User: The target is an acyl carrier protein from Myxococcaceae: MISLLASTEGRTSSAYSAEAAQHVGQRSINSVPHVCDIVKLVVKDHSGADFESITPEARLIEDLGMDYLDHIEFIMDLEDTFFIEIPDEEAEKIITVGDACDYVIESLPD

The starting nanobody is: EVQLVESGGGLVQPGGSLRLSCTTSTSIFSLNILGWYRQAPGKQRELVASITMQDKEIYADSMKGRFTISRDNARNTVFLEMNNLTTEDTAVYYCNALGSSSGGTLQEYWGQGTQVTVSS

The two are predicted to dock like this:
């Protein structure tokens, strides 16, 4: 019985991990690394950062060196690349590389 | 269940060219994104190129100018044209597709891979 160790591994710095088991049957997100691989290439194009520094936790402005204009252009490039809309209100919530990946993944399913 | 079959790999000398093909078992209109990955011995699998259903082409930086992704919807085929090859391009190349399952969830589909070897 290893439930104690498994539950402690689920706290990857956020509450979102603890809620994952409650949504197993209805999740729109599965393991689709291709999406985030593309997002990282777009991040590199607008930041000039090394690929090794472009991790899901990296902050676009504070860690990867985008300024305000770079961020706007990055958002527009994501919209064009994936043929999606990212309203200004949602764009303001895209702080990290992982935030961008998550938004795109949730926006693609038809 | 989408099946992807790659072909066109082989042995080529440095400076040479190859064209890889990936044929899908379903219409590629039902797939959101098509692409090619590669994995060299001892390295992690990496994205080479992607093409969206709007025909936008996305390339990893080291492939720009040398590789071209394209698709032929009538033949359900995606291509990777590789030019000016070097030994650093030696890898197994995998076709990848993103599409929606019947539940509306994105799914990834992978081919079995085709070996490309660049050697003098």
């Amino acid at each position: 019985m290893i439930s104690l160790l498994a539950s402690t591994e689920g706290r990857t710095s956020s509450a979102y991990s603890a809620e994952a088991a409650q949504h197993v049957g209805q999740r729109s997100i599965n393991s689709v690394p291709h999406v985030c691989d593309i997002v990282k290439l777009v991040v590199k194009d607008h930041s000039g950062a090394d690929f090794e520094s472009i991790t899901p936790e990296a902050r676009l402005i504070e860690d990867l060196g985008m300024d305000y204009l770079d961020h706007i252009e990055f958002i527009m490039d994501l919209e064009d690349t994936f043929f999606i809309e990212i309203p200004d209100e949602e764009a303001e919530k895209i702080i990290t590389v992982g935030d961008a990946c998550d938004y795109v993944i949730e926006s693609l399913p038809d | 269940e989408v099946q992807l079959v790659e072909s066109g790999g082989g042995l080529v000398q440095p400076g040479g060219s190859l064209r890889l093909s990936c044929t899908t078992s379903t219409s590629i209109f039902s797939l959101n994104i098509l692409g090619w990955y590669r994995q060299a011995p001892g390295k992690q699998r990496e994205l080479v190129a992607s093409i969206t259903m709007q025909d936008k082409e996305i390339y990893a930086d080291s492939m720009k100018g040398r590789f071209t992704i394209s698709r032929d919807n009538a033949r359900n085929t995606v291509f990777l044209e590789m030019n000016n090859l070097t030994t650093e391009d030696t890898a197994v190349y995998y076709c990848n597709a993103l599409g929606s399952s019947s539940g509306g969830t994105l799914q990834e589909y992978w081919g079995q891979g085709t070996q490309v070897t660049v050697s003098s």

Where do they meet?

Model: On a mostly helical face of the target. Its His34 lies against the binder's Tyr37, Leu47, Ser50 and Asn96, and its Ile38 and Phe82 meet the binder's Ile33. The binder's Lys56 pairs with the target's Asp77 and Asp80, while CDR3 reaches the target's Val32 and Leu108. Numbering runs sequentially along each chain, without an antibody scheme. All structures and binding effects here are computed, not measured.

User: What do the binder swaps Gln107Arg and Glu108Asp do in CDR3?

Model: They are predicted to improve binding, and become part of the working design. The shorter Asp108 loses packing against the target's His34 but keeps the hydrogen bond to its backbone and still rests on Val32 and Pro33. Binder position 107 only grazes the target either way. The binder's Leu98 gains contact with the target's Val35, suggesting a snugger fit, though neither swap can take sole credit.

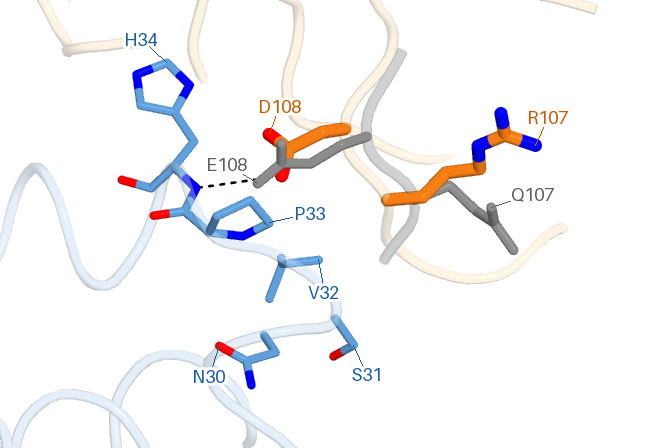
Glu108Asp and Gln107Arg near the target's Val32, Pro33 and His34, with old side chains gray, new ones orange and target residues blue. Each close-up shows one of several predicted models, with close polar atoms joined by dashes; the text follows the consensus of the predictions, so the two can differ.

User: What about Leu34Ile in CDR1, with Asn96Met and Leu106Asn in CDR3?

Model: A large predicted loss. Met96 still touches the target's His34 but lacks asparagine's hydrogen bond to it, and polar Asn106 gives up packing on the target's Leu108. Ile34 loses only a faint contact. Either of the first two losses could be responsible.

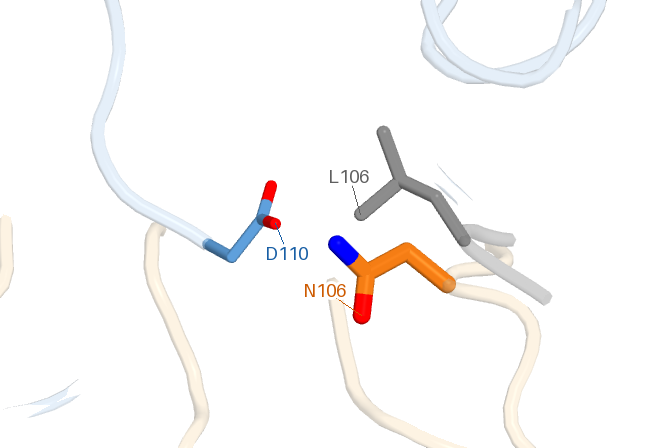
Leu106Asn near the target's Asp110, with the old binder laid onto the new pose.

User: And Met53Arg in CDR2, with Gly99Ala and Ser100His in CDR3?

Model: This step comes out ahead in the prediction, so all three join the working design. Ser100 hydrogen-bonds to the backbone of the target's Asp110; His100 bonds to the Leu108 backbone instead and packs on both residues. The binder's Leu106 also gains the target's Ile105, although the salt bridge from binder Lys64 to target Asp45 goes. Arg53 only brushes the target and Ala99 has no steady contact, so a better grip on the target's tail is the likely explanation.

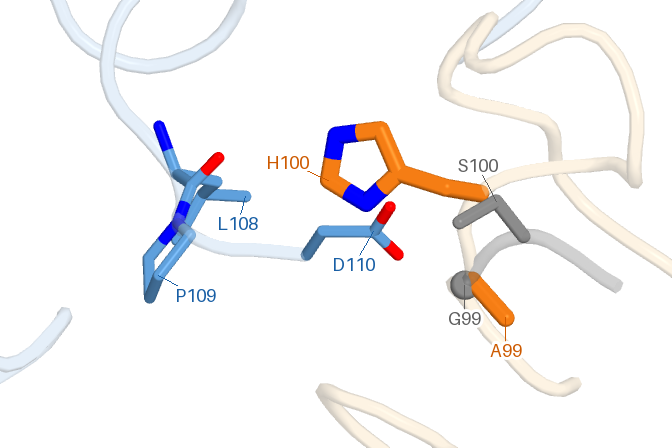
Ser100His and Gly99Ala by the target's Leu108, Pro109 and Asp110, with the old binder laid onto the new pose.

User: How do Phe29Ser in CDR1 and Leu98Asn in CDR3 fare?

Model: Predicted binding stays about level, and the working design stands. Binder position 29 has no steady contact either way. Asn98 only skims the target's Val32 and Val35, where leucine packs, and some contacts with the tail go. The binder's Ile33 picks up the target's His34, which may compensate.

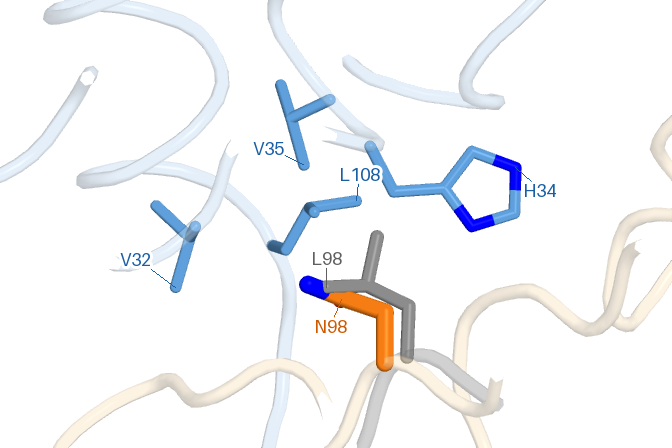
Leu98Asn near the target's Val32, His34, Val35 and Leu108.

User: What of Leu31Ile in CDR1 and Glu57Thr in CDR2?

Model: They make no real difference in silico and are not kept. Neither position steadily touches the target, before or after. The binder's Ile33 and Ile58 add packing on the target's His34 and Thr81, respectively, without apparent benefit.

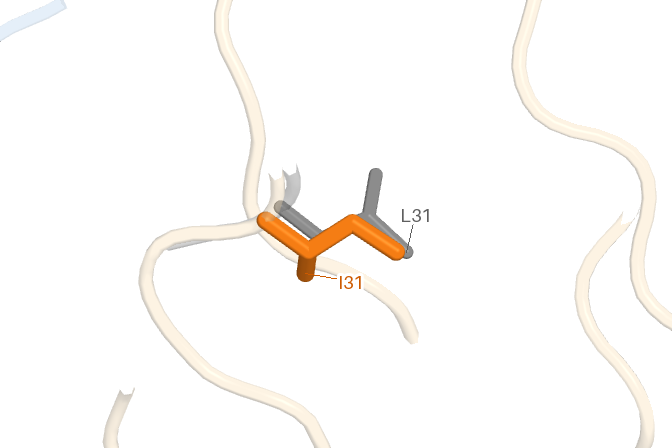
Leu31Ile, with no target residue close enough to draw.

User: Suppose Glu57Thr comes with Leu98Asn and Thr105Ile in CDR3?

Model: The prediction is essentially unchanged, so these are left out. Thr57 stays off the interface, the binder's new Ile105 just grazes the target's Arg27, and Asn98 again gives up leucine's packing. The binder's Lys56 loses its bonds to the target's Asp77 and Thr81, perhaps offset by extra packing from binder Ile33 and Ile58.

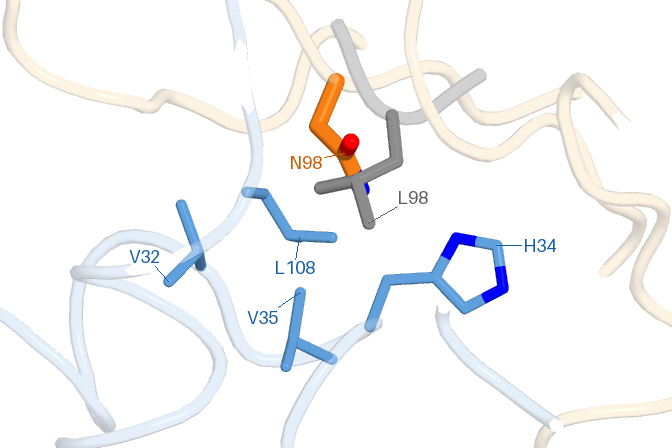
Leu98Asn beside the target's Val32, His34, Val35 and Leu108.

User: And Asp55Gly in CDR2 with Ser101Asn in CDR3?

Model: These tie with the working design in the prediction and are not adopted. Neither the old nor the new residues make steady contact with the target, which probably explains the indifference.

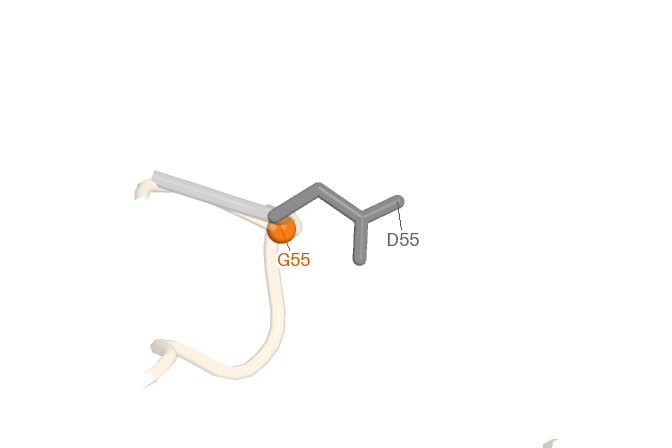
Asp55Gly, with no target residue near enough to show.

User: What happens with Leu34Val, Gln54Arg and Asn96Arg, one in each CDR?

Model: They are predicted to impair binding greatly. Val34 still grazes the target's His34, and Arg54 packs on the target's Phe83 as glutamine does. Arg96, like methionine earlier, touches His34 without the hydrogen bond. That suggests the position needs a compact polar side chain, though both variants also alter the binder's Leu34.

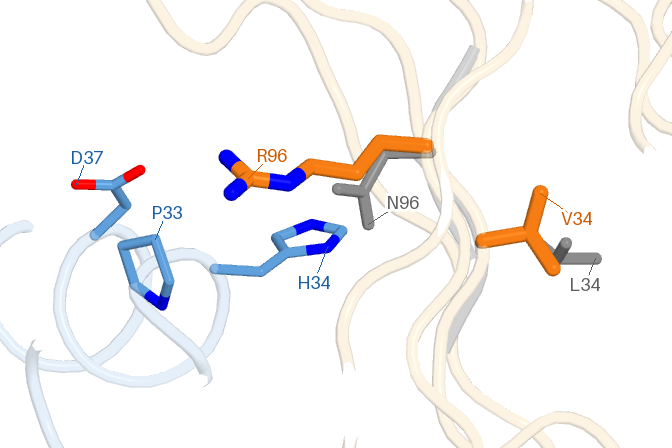
Asn96Arg and Leu34Val near the target's Pro33, His34 and Asp37.

User: How about Gly35Thr in CDR1, with Gln54Val and Asp108Tyr?

Model: The variant falls far behind in the prediction, with no reliable binding pose. In the working design, Gly35 sits close to the target's His34, Gln54 rests on its Phe83, and Asp108 bonds to the His34 backbone. Added bulk at 35 or 108 could crowd this patch, but there are no trustworthy new contacts to check.

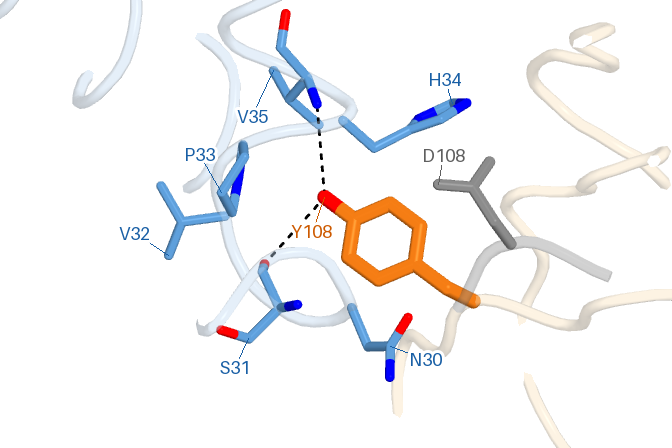
Asp108Tyr beside the target's Val32, Pro33 and His34.

User: And Tyr59Ser in CDR2 with Asp108Thr?

Model: This pair underperforms badly in silico, and the binder docks differently. Ser59 loses only tyrosine's light touch on the target's Leu41. Thr108 loses the packing on the target's Val32 and Pro33 and the bond to the His34 backbone. A carboxylate, which accepts hydrogen bonds well, may be what anchors this position.

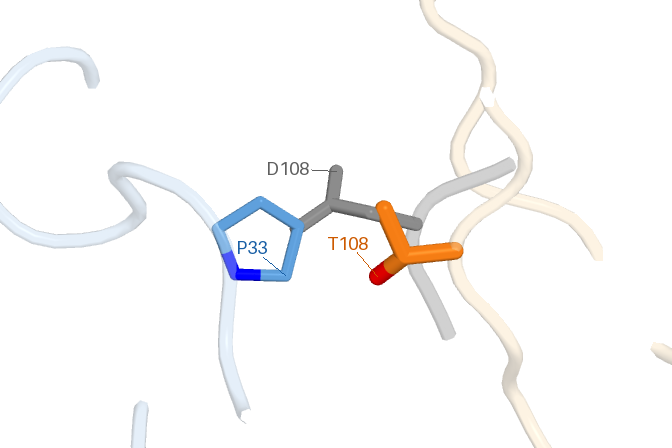
Asp108Thr near the target's Pro33, with the old binder laid onto the new pose.

User: What do Asn32Phe in CDR1, Tyr59Met and Leu106Met do?

Model: Together they give a predicted loss. The working design's Asn32 hydrogen-bonds to the backbone of the target's Pro109, which a phenylalanine side chain cannot do. Met106 keeps the target's Val32 and Leu108 but loses Ile105, while Met59 grazes Leu41 as tyrosine does. The binder's His100 also loses its backbone bond, so a looser hold on the tail is plausible, despite a new bond from binder Arg53 to target Pro109.

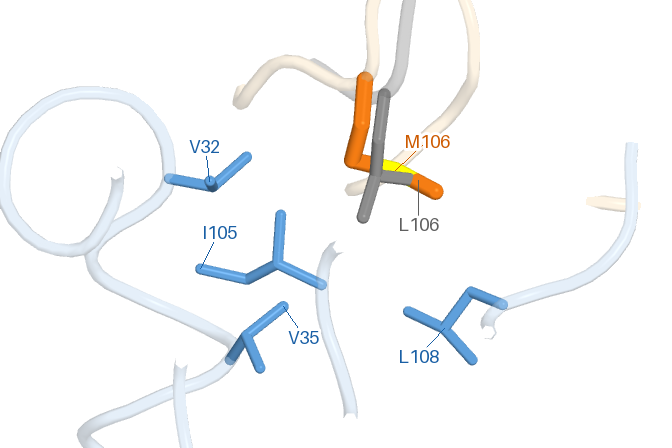
Leu106Met among the target's Val32, Val35, Ile105 and Leu108.

User: What about Asn32Tyr with Ile58Tyr in CDR2?

Model: The predicted loss is large. Tyr32 keeps the bond to the target's Pro109 and adds packing there. Tyr58 keeps the target's Ile38, reaches Val42 and Thr81, and hydrogen-bonds to Thr81. The binder's His100 loses its bond to the target's Leu108, but that also happens with Phe29Ser and Leu98Asn at no evident cost. The contacts do not explain this result.

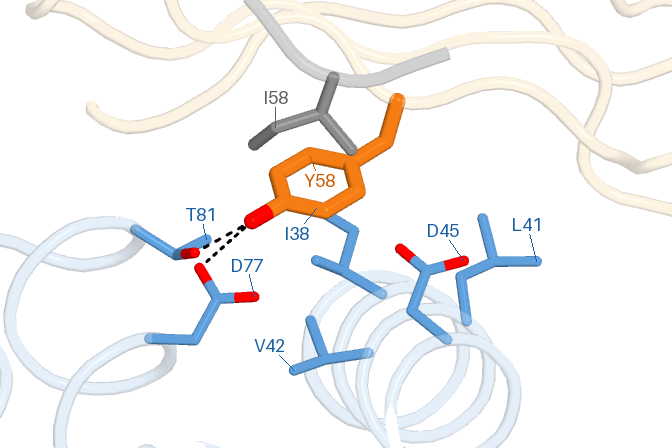
Ile58Tyr among the target's Ile38, Leu41, Val42 and Thr81.

User: And Glu57Arg with Leu98Asn?

Model: Predicted binding holds roughly steady, and the working design stays as it is. Position 57 has no steady contact with either charge. Asn98 once more only brushes the target's Val32 and Val35, so leucine's packing there seems dispensable.

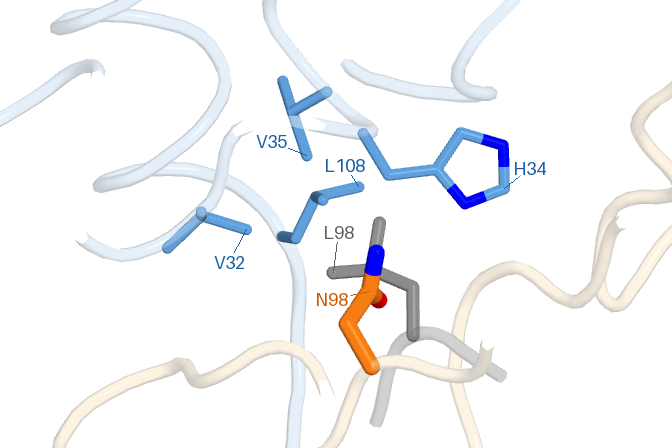
Leu98Asn next to the target's Val32, His34, Val35 and Leu108.

User: How do His100Ser, Ser102Gly and Arg107Gln fare in CDR3?

Model: They come out behind in the prediction, and the pose shifts. Ser100 keeps the target's Asp110 but loses both packing and hydrogen bonding with its Leu108. The binder's Leu106 slips off the target's Val32 and Ile105. Position 102 has no steady contact and 107 remains marginal. This fits a useful role for His100, without isolating it.

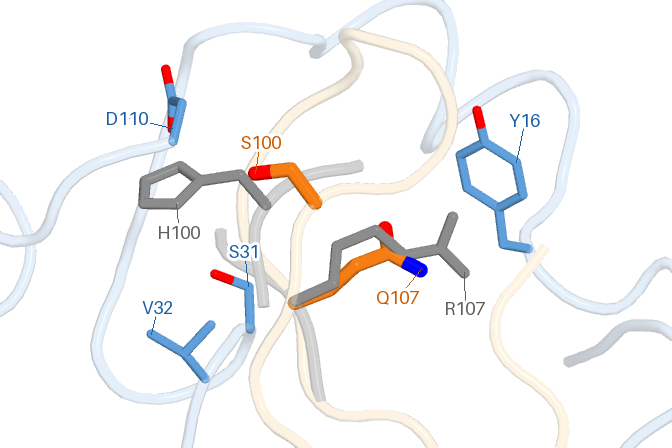
His100Ser and Arg107Gln near the target's Tyr16, Ser31, Val32 and Asp110, with the old binder laid onto the new pose.

User: What about Ser50His and Lys56Phe in CDR2?

Model: They are predicted to impair binding severely, leaving no dependable pose. Ser50 hydrogen-bonds to the target's His34 and packs on Ile38, where histidine may be too big. Phenylalanine cannot reproduce Lys56's salt bridges to the target's Asp77 and Asp80 or its hydrogen bond to Thr81. Either swap could account for the result.

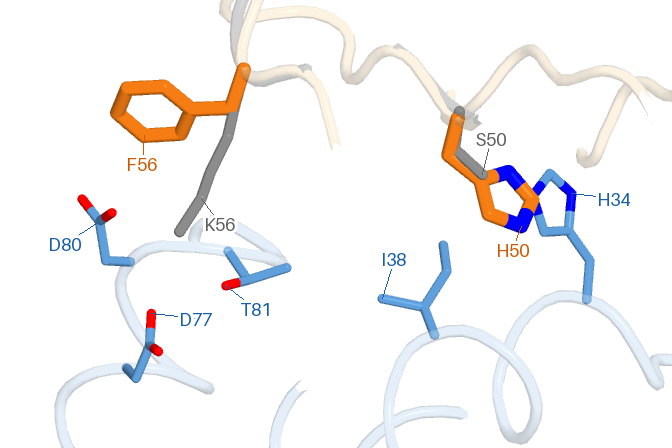
Lys56Phe and Ser50His by the target's His34, Ile38, Asp77, Asp80 and Thr81, with the variant laid onto the earlier design's pose.

User: And Asn32Tyr with Ala99Gly and His100Ser?

Model: The prediction puts this far behind, and the pose is uncertain. Ala99 has no steady contact to lose, but the binder's Asn32 and His100 hold the target's backbone at Pro109 and Leu108. Changing both may release the tail.

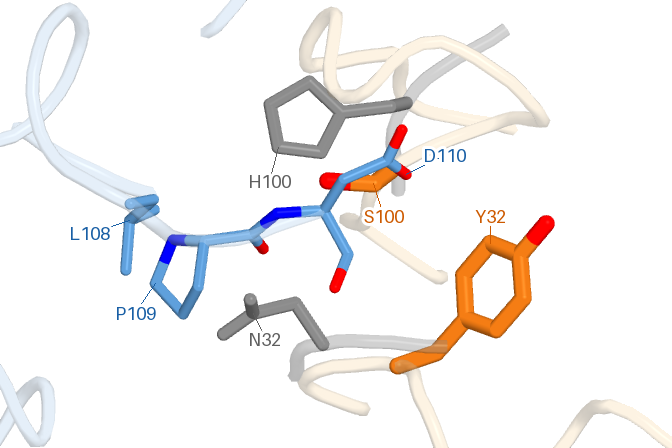
His100Ser and Asn32Tyr near the target's Leu108, Pro109 and Asp110, with the variant laid onto the earlier design's pose.

User: What do Asn32Ser and Arg107Lys do?

Model: They bring a large predicted loss, with no convincing pose. Arg107 only grazes the target's Ile2 and Val32, and lysine preserves its charge. Serine may be too short for Asn32's bond to the target's Pro109. Yet tyrosine keeps that bond in a variant that also falls far behind, so the bond alone is an incomplete explanation.

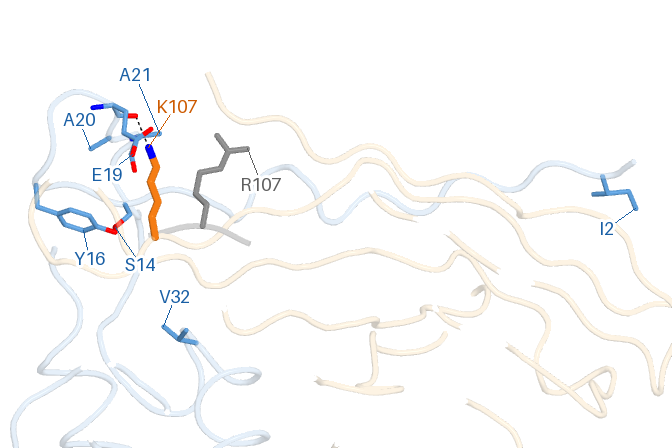
Arg107Lys near the target's Ile2, Tyr16 and Val32.

User: And Ser50Ile, Thr52Asp and Tyr59His in CDR2?

Model: The trio underperforms heavily in silico and adopts a different pose. Ile50 packs on the target's Leu41, abandoning Ile38 and serine's hydrogen bond to His34. Asp52 and His59 lose faint contacts with the target's Thr81 and Leu41, respectively. As with histidine, a larger residue at 50 may not fit beside His34.

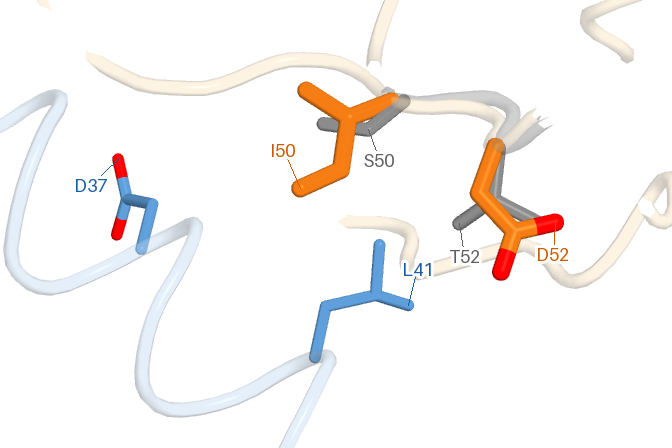
Ser50Ile and Thr52Asp near the target's Asp37 and Leu41, with the old binder laid onto the new pose.

User: Which design is best overall?

Model: The one carrying Met53Arg, Gly99Ala, Ser100His, Gln107Arg and Glu108Asp. It outperforms the start in silico and has a confidently modelled interface.

Its sequence is: EVQLVESGGGLVQPGGSLRLSCTTSTSIFSLNILGWYRQAPGKQRELVASITRQDKEIYADSMKGRFTISRDNARNTVFLEMNNLTTEDTAVYYCNALAHSSGGTLRDYWGQGTQVTVSS

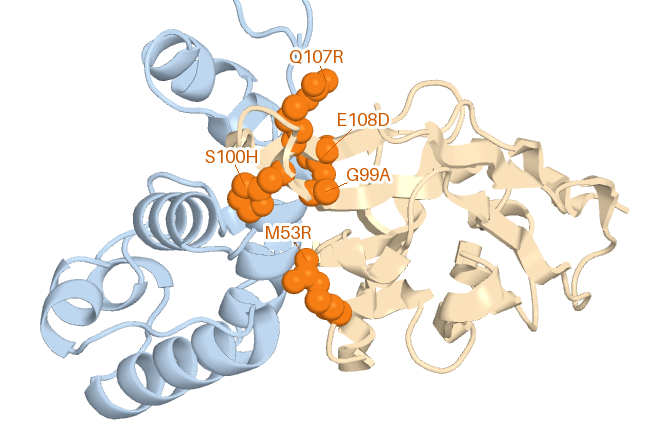
The whole final complex, with the target pale blue, the binder pale orange and side chains that differ from the start as orange spheres.

User: So what does this target want from a binder?

Model: The predictions favor compact polar residues around the target's His34: the binder's Ser50 and Asn96 to hydrogen-bond with it, and Asp108 to meet its backbone. For the target's tail, they favor binder Asn32 and His100 as backbone partners, with hydrophobic Leu106 against the target's Val32, Ile105 and Leu108.

Elsewhere, the binder's Lys56 supplies positive charge to the target's Asp77 and Asp80, and binder Ile33 and Ile58 cover the target's Ile38. The framework's Tyr37 and Leu47 rest on the target's His34 and Asp37, though neither is varied here.

Binder positions 29, 31, 55, 57, 98, 101 and 105 appear tolerant of the swaps tried. The predictions argue against enlarging 50 or 96, removing the acid at 108, replacing Asn32, or putting an aromatic ring at 56 or 58. Since swaps always come in groups, these preferences remain inferences.